Client: The target is an NYN domain-containing protein from Helicobacter: MVLRVLTYVDGFNLYHSIKDLGDDFSYLKWQNLFKLSKTFLSKNDEIISLKFFTAYPTWKPHSHKRHLAFVEILKDLGIDVIEGSFKTKEVFCTHCKHTFIKHEEKQTDVNIAVHIVNDIYRNKAEIIQLISGDTDLIPPLNVAKNNAFKIHLVVPRKRKVNGFDSIIDKKSKIKIEHLKNSFLGDFYTTKTGKIIKCPYPIPQN

My starting design is a 71-residue minibinder: NFMKKLKELFKDLPPDEAAIIALGQALMKLGDKEEMIEILKKAFGFSEKKAEEVADIFEEMAKEGYLKKNQ

Structure prediction before any mutation:
């Protein structure tokens, strides 16, 4: 039997989980998110919608450039990319007596929640798959559960999820081997023949 | 009464109160009406006017204690 899946990827949470692995693993940010998501589903399950929630780091030109290239690939794969924004905030450090500019991302978890609630009434599907380590999403997941959805939680490496066990039907953890298996490779060719090179150093073993 | 207006504006999608409350609770975390309007427009395809009407109702619900305010 084929079960239809709505997949939601918290791009900020996933990015930082991979960044925390260290510089030697930076290439693992370069993910085929369909392949990564399918790793935690049954063979016959079908992802009918995959949404990637992220924001442009426009104040970091190298990061922004890599982000745009990744988003181009995701869109070519048929992934819906939902962009949030960063807010600037002045932060006073009591230790060093300096005022700093801090960029905060504030929309990702709200966008995830809004899209889940909207999507469960507009799609014939059976599974919500959430790839995130953030637990602020209990209310939208409860709505999905009350509408007969099965809830699959996929937790990025070294992220901790508490307090949701009663609503989660399946919980999986992302391991480095999963990230290696879904790595896009050194080159990606778009449907129009454009070649996009992985911007990260790829270790040779 | 709030809920009747919201159900009309959403055209019964979502069809139930728990879903509409969960939506309002999430949007009120932003603490910014203009951000709420933009998300409603993008996620639901609402016009500016309709998104503003929905946002106004959620803010009034929060003011009257039907939604938590969470900054």
């Amino acid at each position: 039997m084929v079960l239809r899946v709505l997949t939601y990827v918290d791009g900020f949470n996933l990015y930082h989980s991979i960044k925390d692995l260290g510089d030697d693993f930076s290439y693992l940010k370069w993910q085929n998110l369909f392949k990564l998501s399918k790793t935690f589903l049954s063979k016959n399950d079908e992802i009918i919608s995959l949404k990637f929630f992220t924001a442009y780091p426009t104040w970091k030109p190298h990061s922004h450039k890599r982000h745009l290239a990744f988003v181009e690939i995701l869109k070519d794969l048929g992934i819906d990319v939902i962009e949030g924004s960063f807010k600037t905030k002045e932060v006073f450090c009591t230790h060093c007596k300096h005022t700093f500019i801090k960029h905060e991302e504030k929309q990702t978890d709200v966008n995830i929640a809004v899209h889940i609630v909207n999507d469960i009434y507009r799609n014939k599907a059976e599974i919500i798959q959430l790839i995130s380590g953030d637990t602020d999403l209990i209310p939208p997941l409860n709505v999905a559960k009350n509408n007969a959805f099965k809830i699959h939680l996929v937790v990025p490496r070294k992220r901790k999820v508490n307090g949701f066990d009663s609503i989660i039907d399946k919980k999986s953890k992302i391991k480095i081997e999963h990230l290696k298996n879904s790595f896009l490779g050194d080159f990606y060719t778009t449907k129009t023949g454009k070649i996009i090179k992985c911007p990260y150093p790829i270790p040779q073993n | 009464n709030f809920m009747k207006k919201l159900k009309e504006l959403f055209k019964d999608l979502p069809p139930d109160e728990a879903a509409i409350i969960a939506l309002g609770q999430a949007l009120m975390k932003l603490g910014d009406k203009e951000e709420m309007i933009e998300i409603l427009k993008k996620a639901f395809g609402f016009s500016e006017k309709k998104a503003e009407e929905v946002a106004d109702i959620f803010e009034e619900m929060a003011k009257e204690g039907y939604l938590k305010k969470n900054q």

Where does it sit?

Consultant: On a mostly helical surface. Binder residues L23, L27, L30, I39 and F44 cover a hydrophobic patch around the target's V110, V114 and V117. Binder residues 13 to 16 and A19 gather around target Y121, while binder E35 pairs with target K87. All structures and binding outcomes here are computed predictions, not laboratory measurements.

Client: With A19G+F44M, does the binder become less sticky toward the target?

Consultant: No, it is predicted to become stickier. In helix 2, A19 rests against target Y121, whereas G19 only grazes V117, Y121 and V143. In helix 3, M44 keeps phenylalanine's contacts with target V114 and N118 and adds a backbone hydrogen bond to R122. Binder K29 loses its hydrogen bond to the target's D136 backbone. A smaller residue and a more flexible one may let the helices settle better, but neither change can be credited alone. This design becomes the template, the basis for further changes.

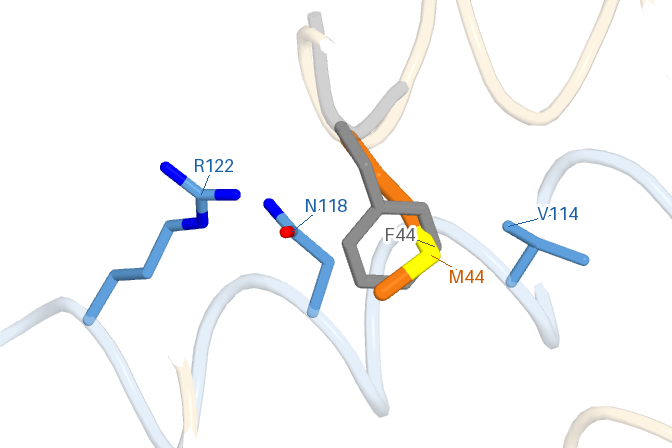
F44M beside target V114, N118 and R122, with the old side chain gray, the new one orange and target residues blue. These views use one predicted model apiece and draw its polar contacts as dashes; the text follows the consensus of the predictions, so the two can differ.

Client: Could P14E boost affinity?

Consultant: Yes, it is predicted to. This loop position only brushes target Y121 with either side chain, so the contacts don't explain the gain. The template now carries A19G+F44M+P14E.

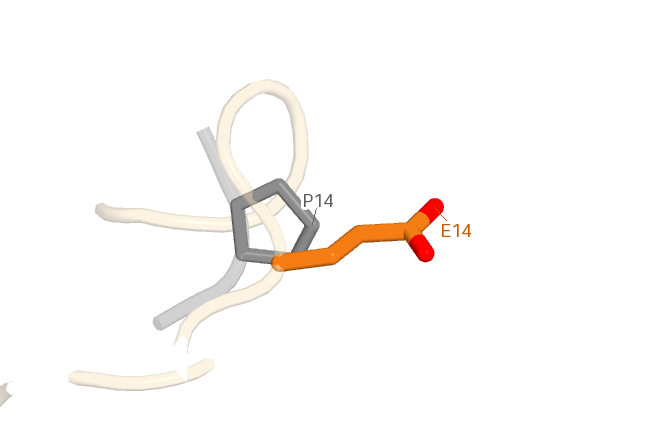
P14E, with no target residue close enough to draw.

Client: If L13F+D16E were the only difference from the template, would binding remain the same?

Consultant: Yes, predicted binding is about the same. In helix 1, F13 lies against target Y121 and R122 as leucine does. In the loop, D16 hydrogen-bonds to target Y121 and N147, while E16 keeps only the packing against Y121. Those bonds may be dispensable, unless the two changes offset each other. The template stays.

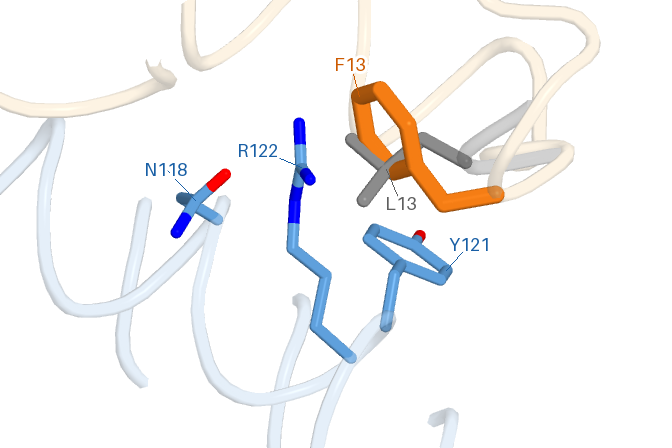
L13F beside target N118, Y121 and R122.

Client: Suppose D32N were present. Would this be a poorer binder?

Consultant: No, it is expected to be about as good, and the template is unchanged. The neutral amide gives up this loop residue's salt bridge to target K87 and finds no lasting contact. The bridge seems to add little, perhaps because binder E35 also pairs with that lysine.

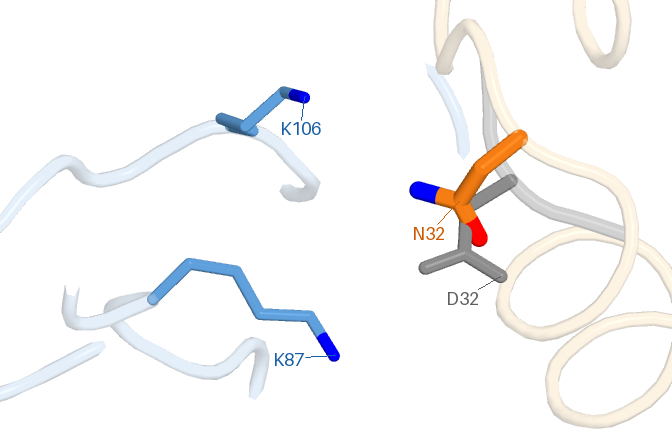
D32N beside target K87 and K106.

Client: Does L13I make the binder less sticky?

Consultant: No, it is modelled as about equally sticky. Isoleucine keeps leucine's contact with target R122 but loses Y121, which suggests that a differently shaped hydrophobic side chain can serve here. The template keeps L13.

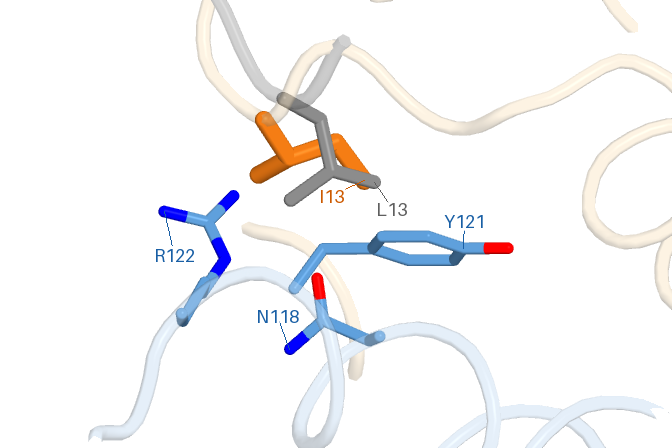
L13I beside target N118, Y121 and R122.

Client: Could D16N strengthen binding?

Consultant: No, predicted binding stays level. Asparagine still hydrogen-bonds to target Y121, but loses the packing against that ring and the bond to N147. The negative charge appears unnecessary, though the template retains D16.

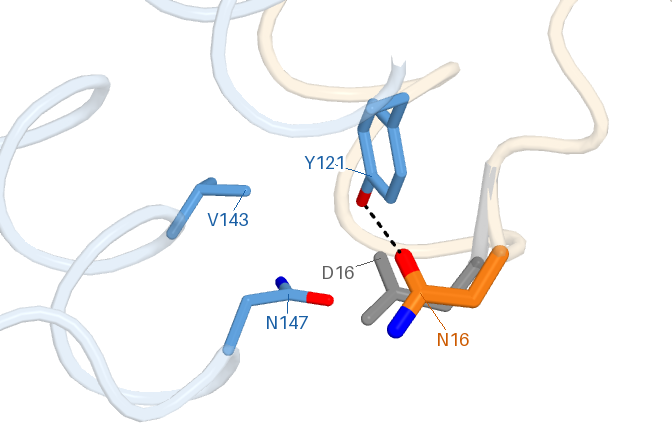
D16N beside target Y121, V143 and N147.

Client: With L13Q as the only change, would binding remain the same?

Consultant: No, it is predicted to decrease. Glutamine touches target R122 but not Y121, and binder M44 loses its backbone hydrogen bond to R122. Isoleucine also gives up Y121, at no apparent cost, so that loss alone is a weak explanation. More plausibly, a polar amide is less suited than a hydrocarbon to lying along the arginine's nonpolar stem. L13 stays.

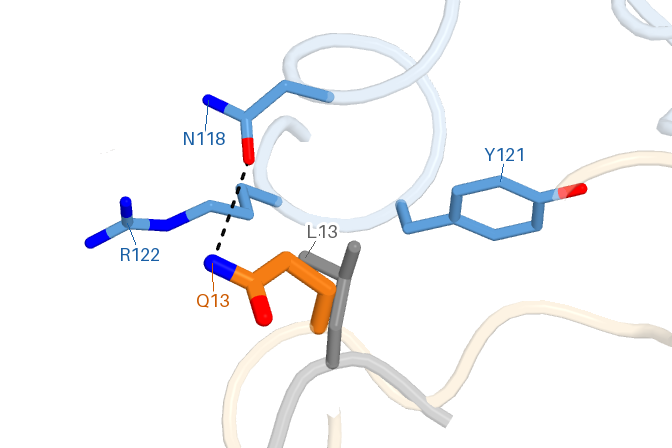
L13Q beside target N118, Y121 and R122.

Client: Suppose the design had P15L+K29V. Would it bind more poorly?

Consultant: Yes, far more poorly in the prediction. L15 meets target Y121 as proline does. In helix 2, V29 settles against target V110, where lysine only skims K106, V110 and D136. Elsewhere, binder L13 loses both Y121 and R122, and D16 loses its bond to N147. Proline's rigidity may hold the loop and its neighbors in place, but valine is also a poor helix former, and this design cannot separate the two. Neither change is kept.

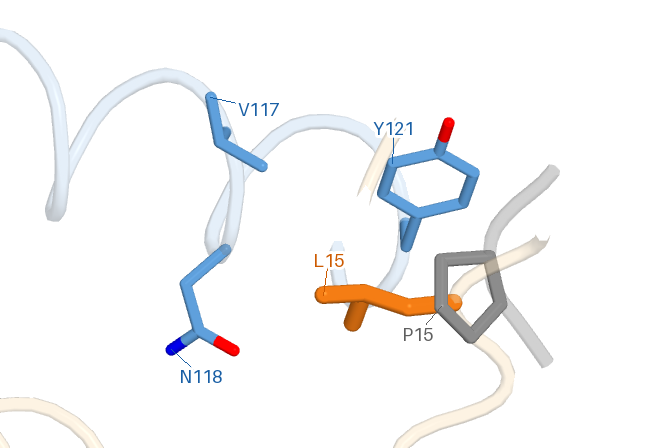
P15L beside target V117, N118 and Y121.

Client: With M44E, does the binder lose stickiness?

Consultant: No, its computed binding is about equal. Glutamate gives up methionine's packing on target V114 and N118 and sits near the like-charged D119. It does, however, lean on R122 and make backbone hydrogen bonds to both N118 and R122. Elsewhere, binder K29 gains a salt bridge to target D136 while D32 loses its own to K87. Gains and losses may cancel, and the template keeps M44.

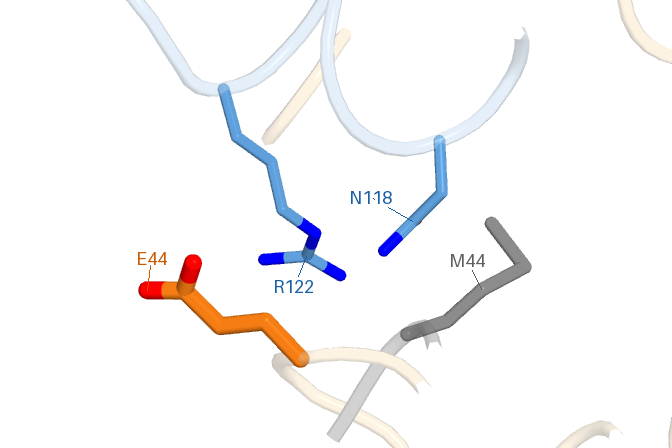
M44E beside target N118 and R122, with the old binder laid onto the new pose.

Client: Could K42N raise affinity?

Consultant: No, predicted affinity stays level. Neither side chain at this helix 3 position makes a persistent contact with the target, so there is probably little to gain or lose. The template stands.

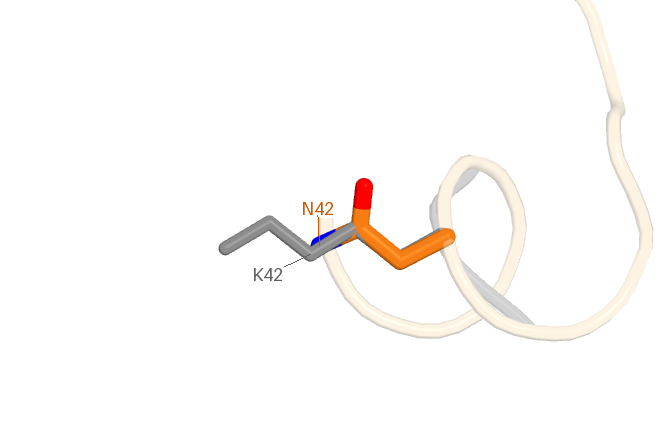
K42N, with no target residue near enough to show.

Client: If only D16T+N70Y differed from the template, would binding hold steady?

Consultant: Yes, it is expected to. T16 loses the bond to target N147 but rests against Y121, hydrogen-bonding to it through both side chain and backbone. Binder N70 hardly reaches target K106, and Y70 has no stable partner. Holding on to Y121 may be enough at position 16. Neither change is carried forward.

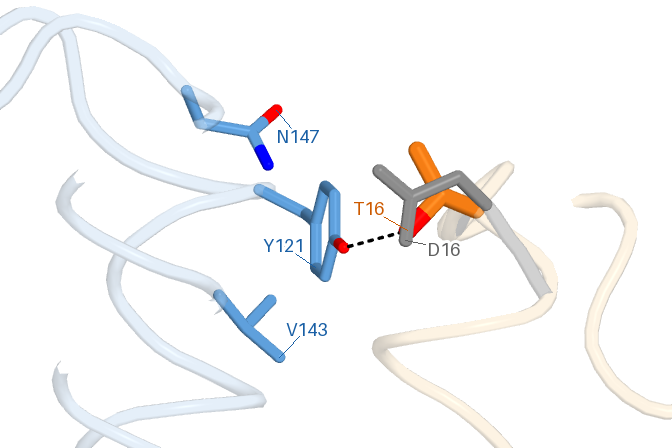
D16T beside target Y121, V143 and N147.

Client: Suppose K29E were present. Would the binder be poorer?

Consultant: No, it is modelled as about as good. In the template, K29 has only glancing contact with target K106, V110 and D136, and glutamate just grazes V110. Tolerance of a reversed charge suggests that this position is peripheral. K29 stays.

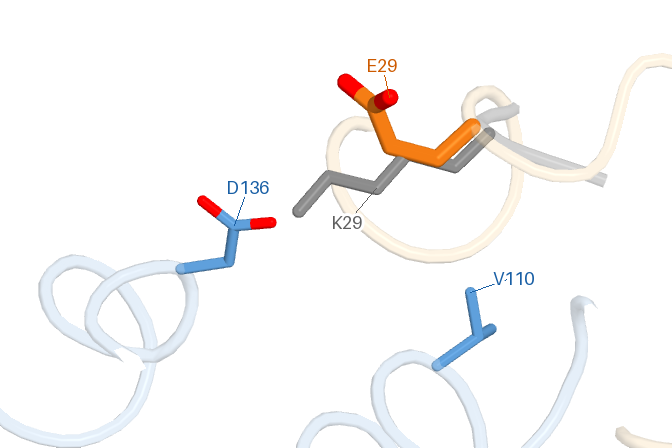
K29E beside target V110 and D136.

Client: Is the I39Y design less sticky?

Consultant: Yes, it is predicted to be. From helix 3, I39 sits against target N111 and V114. Tyrosine keeps both, reaches V110 and hydrogen-bonds to N111, while binder L13 picks up N118. However, binder L27 loses target V114, L30 loses Q107, and D32 loses K87. The large ring seems to win its contacts by displacing its neighbors. The template keeps I39.

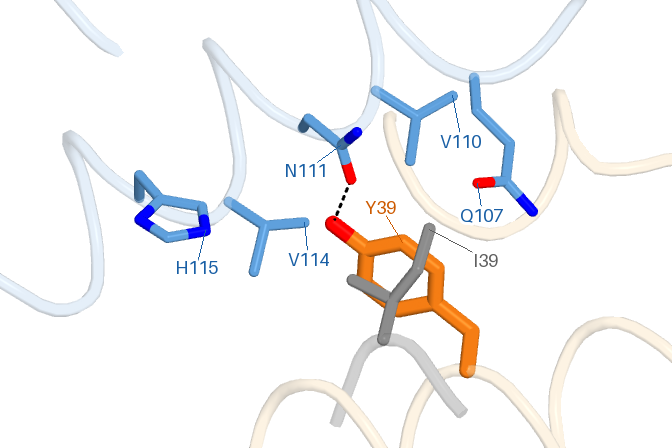
I39Y beside target Q107, V110, N111, V114 and H115.

Client: Could G19Y+D32N improve binding?

Consultant: No, predicted binding falls sharply. Y19 presses against target V117 and Y121, which glycine scarcely reaches, but binder L13 and P15 lose Y121, and D16 loses its bond to N147. N32 again lacks the salt bridge to K87. Since D32N alone makes little difference, G19Y is the likely cause, probably by crowding the space where Y121 meets the binder's loop. The template is unchanged.

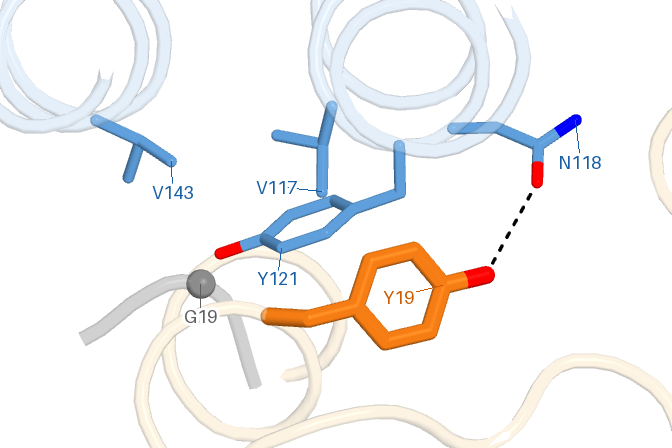
G19Y beside target V117, N118, Y121 and V143.

Client: If L13H+L27I were the only difference, would binding stay the same?

Consultant: No, it is predicted to drop a long way. H13 keeps against target R122 and hydrogen-bonds to it and N118, but leaves Y121. In helix 2, I27 touches target V114 as leucine does. Binder M44 loses both V114 and its backbone bond to R122, and D16 loses N147. The resemblance to L13Q suggests that polarity at position 13 is unhelpful, but the branched isoleucine could also disturb the packing around V114. Neither change is adopted.

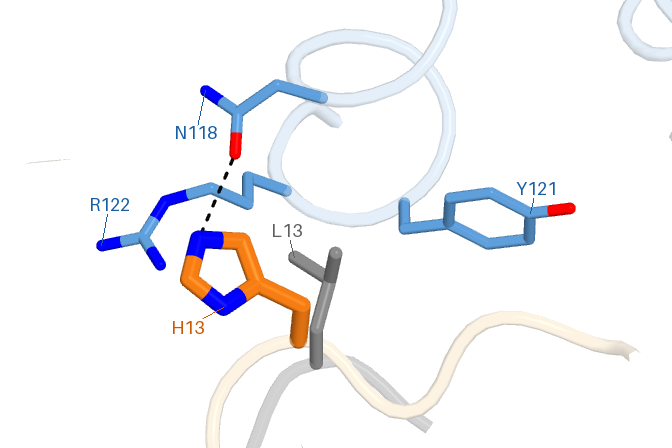
L13H beside target N118, Y121 and R122.

Client: Which design is best overall?

Consultant: The template with P14E+A19G+F44M. It is predicted to bind far better than the starting design, and its interface is modelled with confidence: NFMKKLKELFKDLEPDEAGIIALGQALMKLGDKEEMIEILKKAMGFSEKKAEEVADIFEEMAKEGYLKKNQ

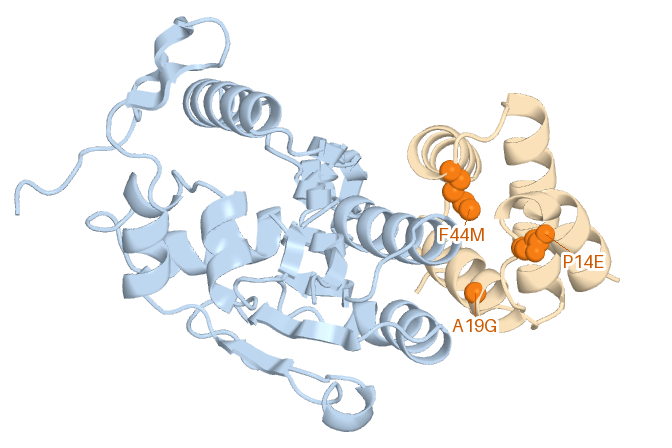
The whole final complex, with the target pale blue, the binder pale orange and side chains that differ from the start as orange spheres.

Client: What does this target want from a binder?

Consultant: The predictions favor medium-sized hydrophobic side chains over the target's valines: binder L23, L27, I39 and M44 on V114, and L30 on V110. Around them, binder A43 meets target H115, E35 engages K87 and Q107, and the backbone at 44 bonds to R122. Glutamate is also tolerated at 44, with rearranged contacts.

Near target Y121 and R122, they favor a hydrophobic residue at binder position 13, a tiny one at 19 and possibly proline at 15. Glutamate outperforms proline at 14 for no evident reason, and several polar residues serve at 16. The charges at 29, 32 and 42 each appear dispensable.

They argue against a polar residue at 13 and bulky rings at 19 or 39. A new hydrogen bond or a wider contact is a poor trade when it appears to unseat the surrounding packing.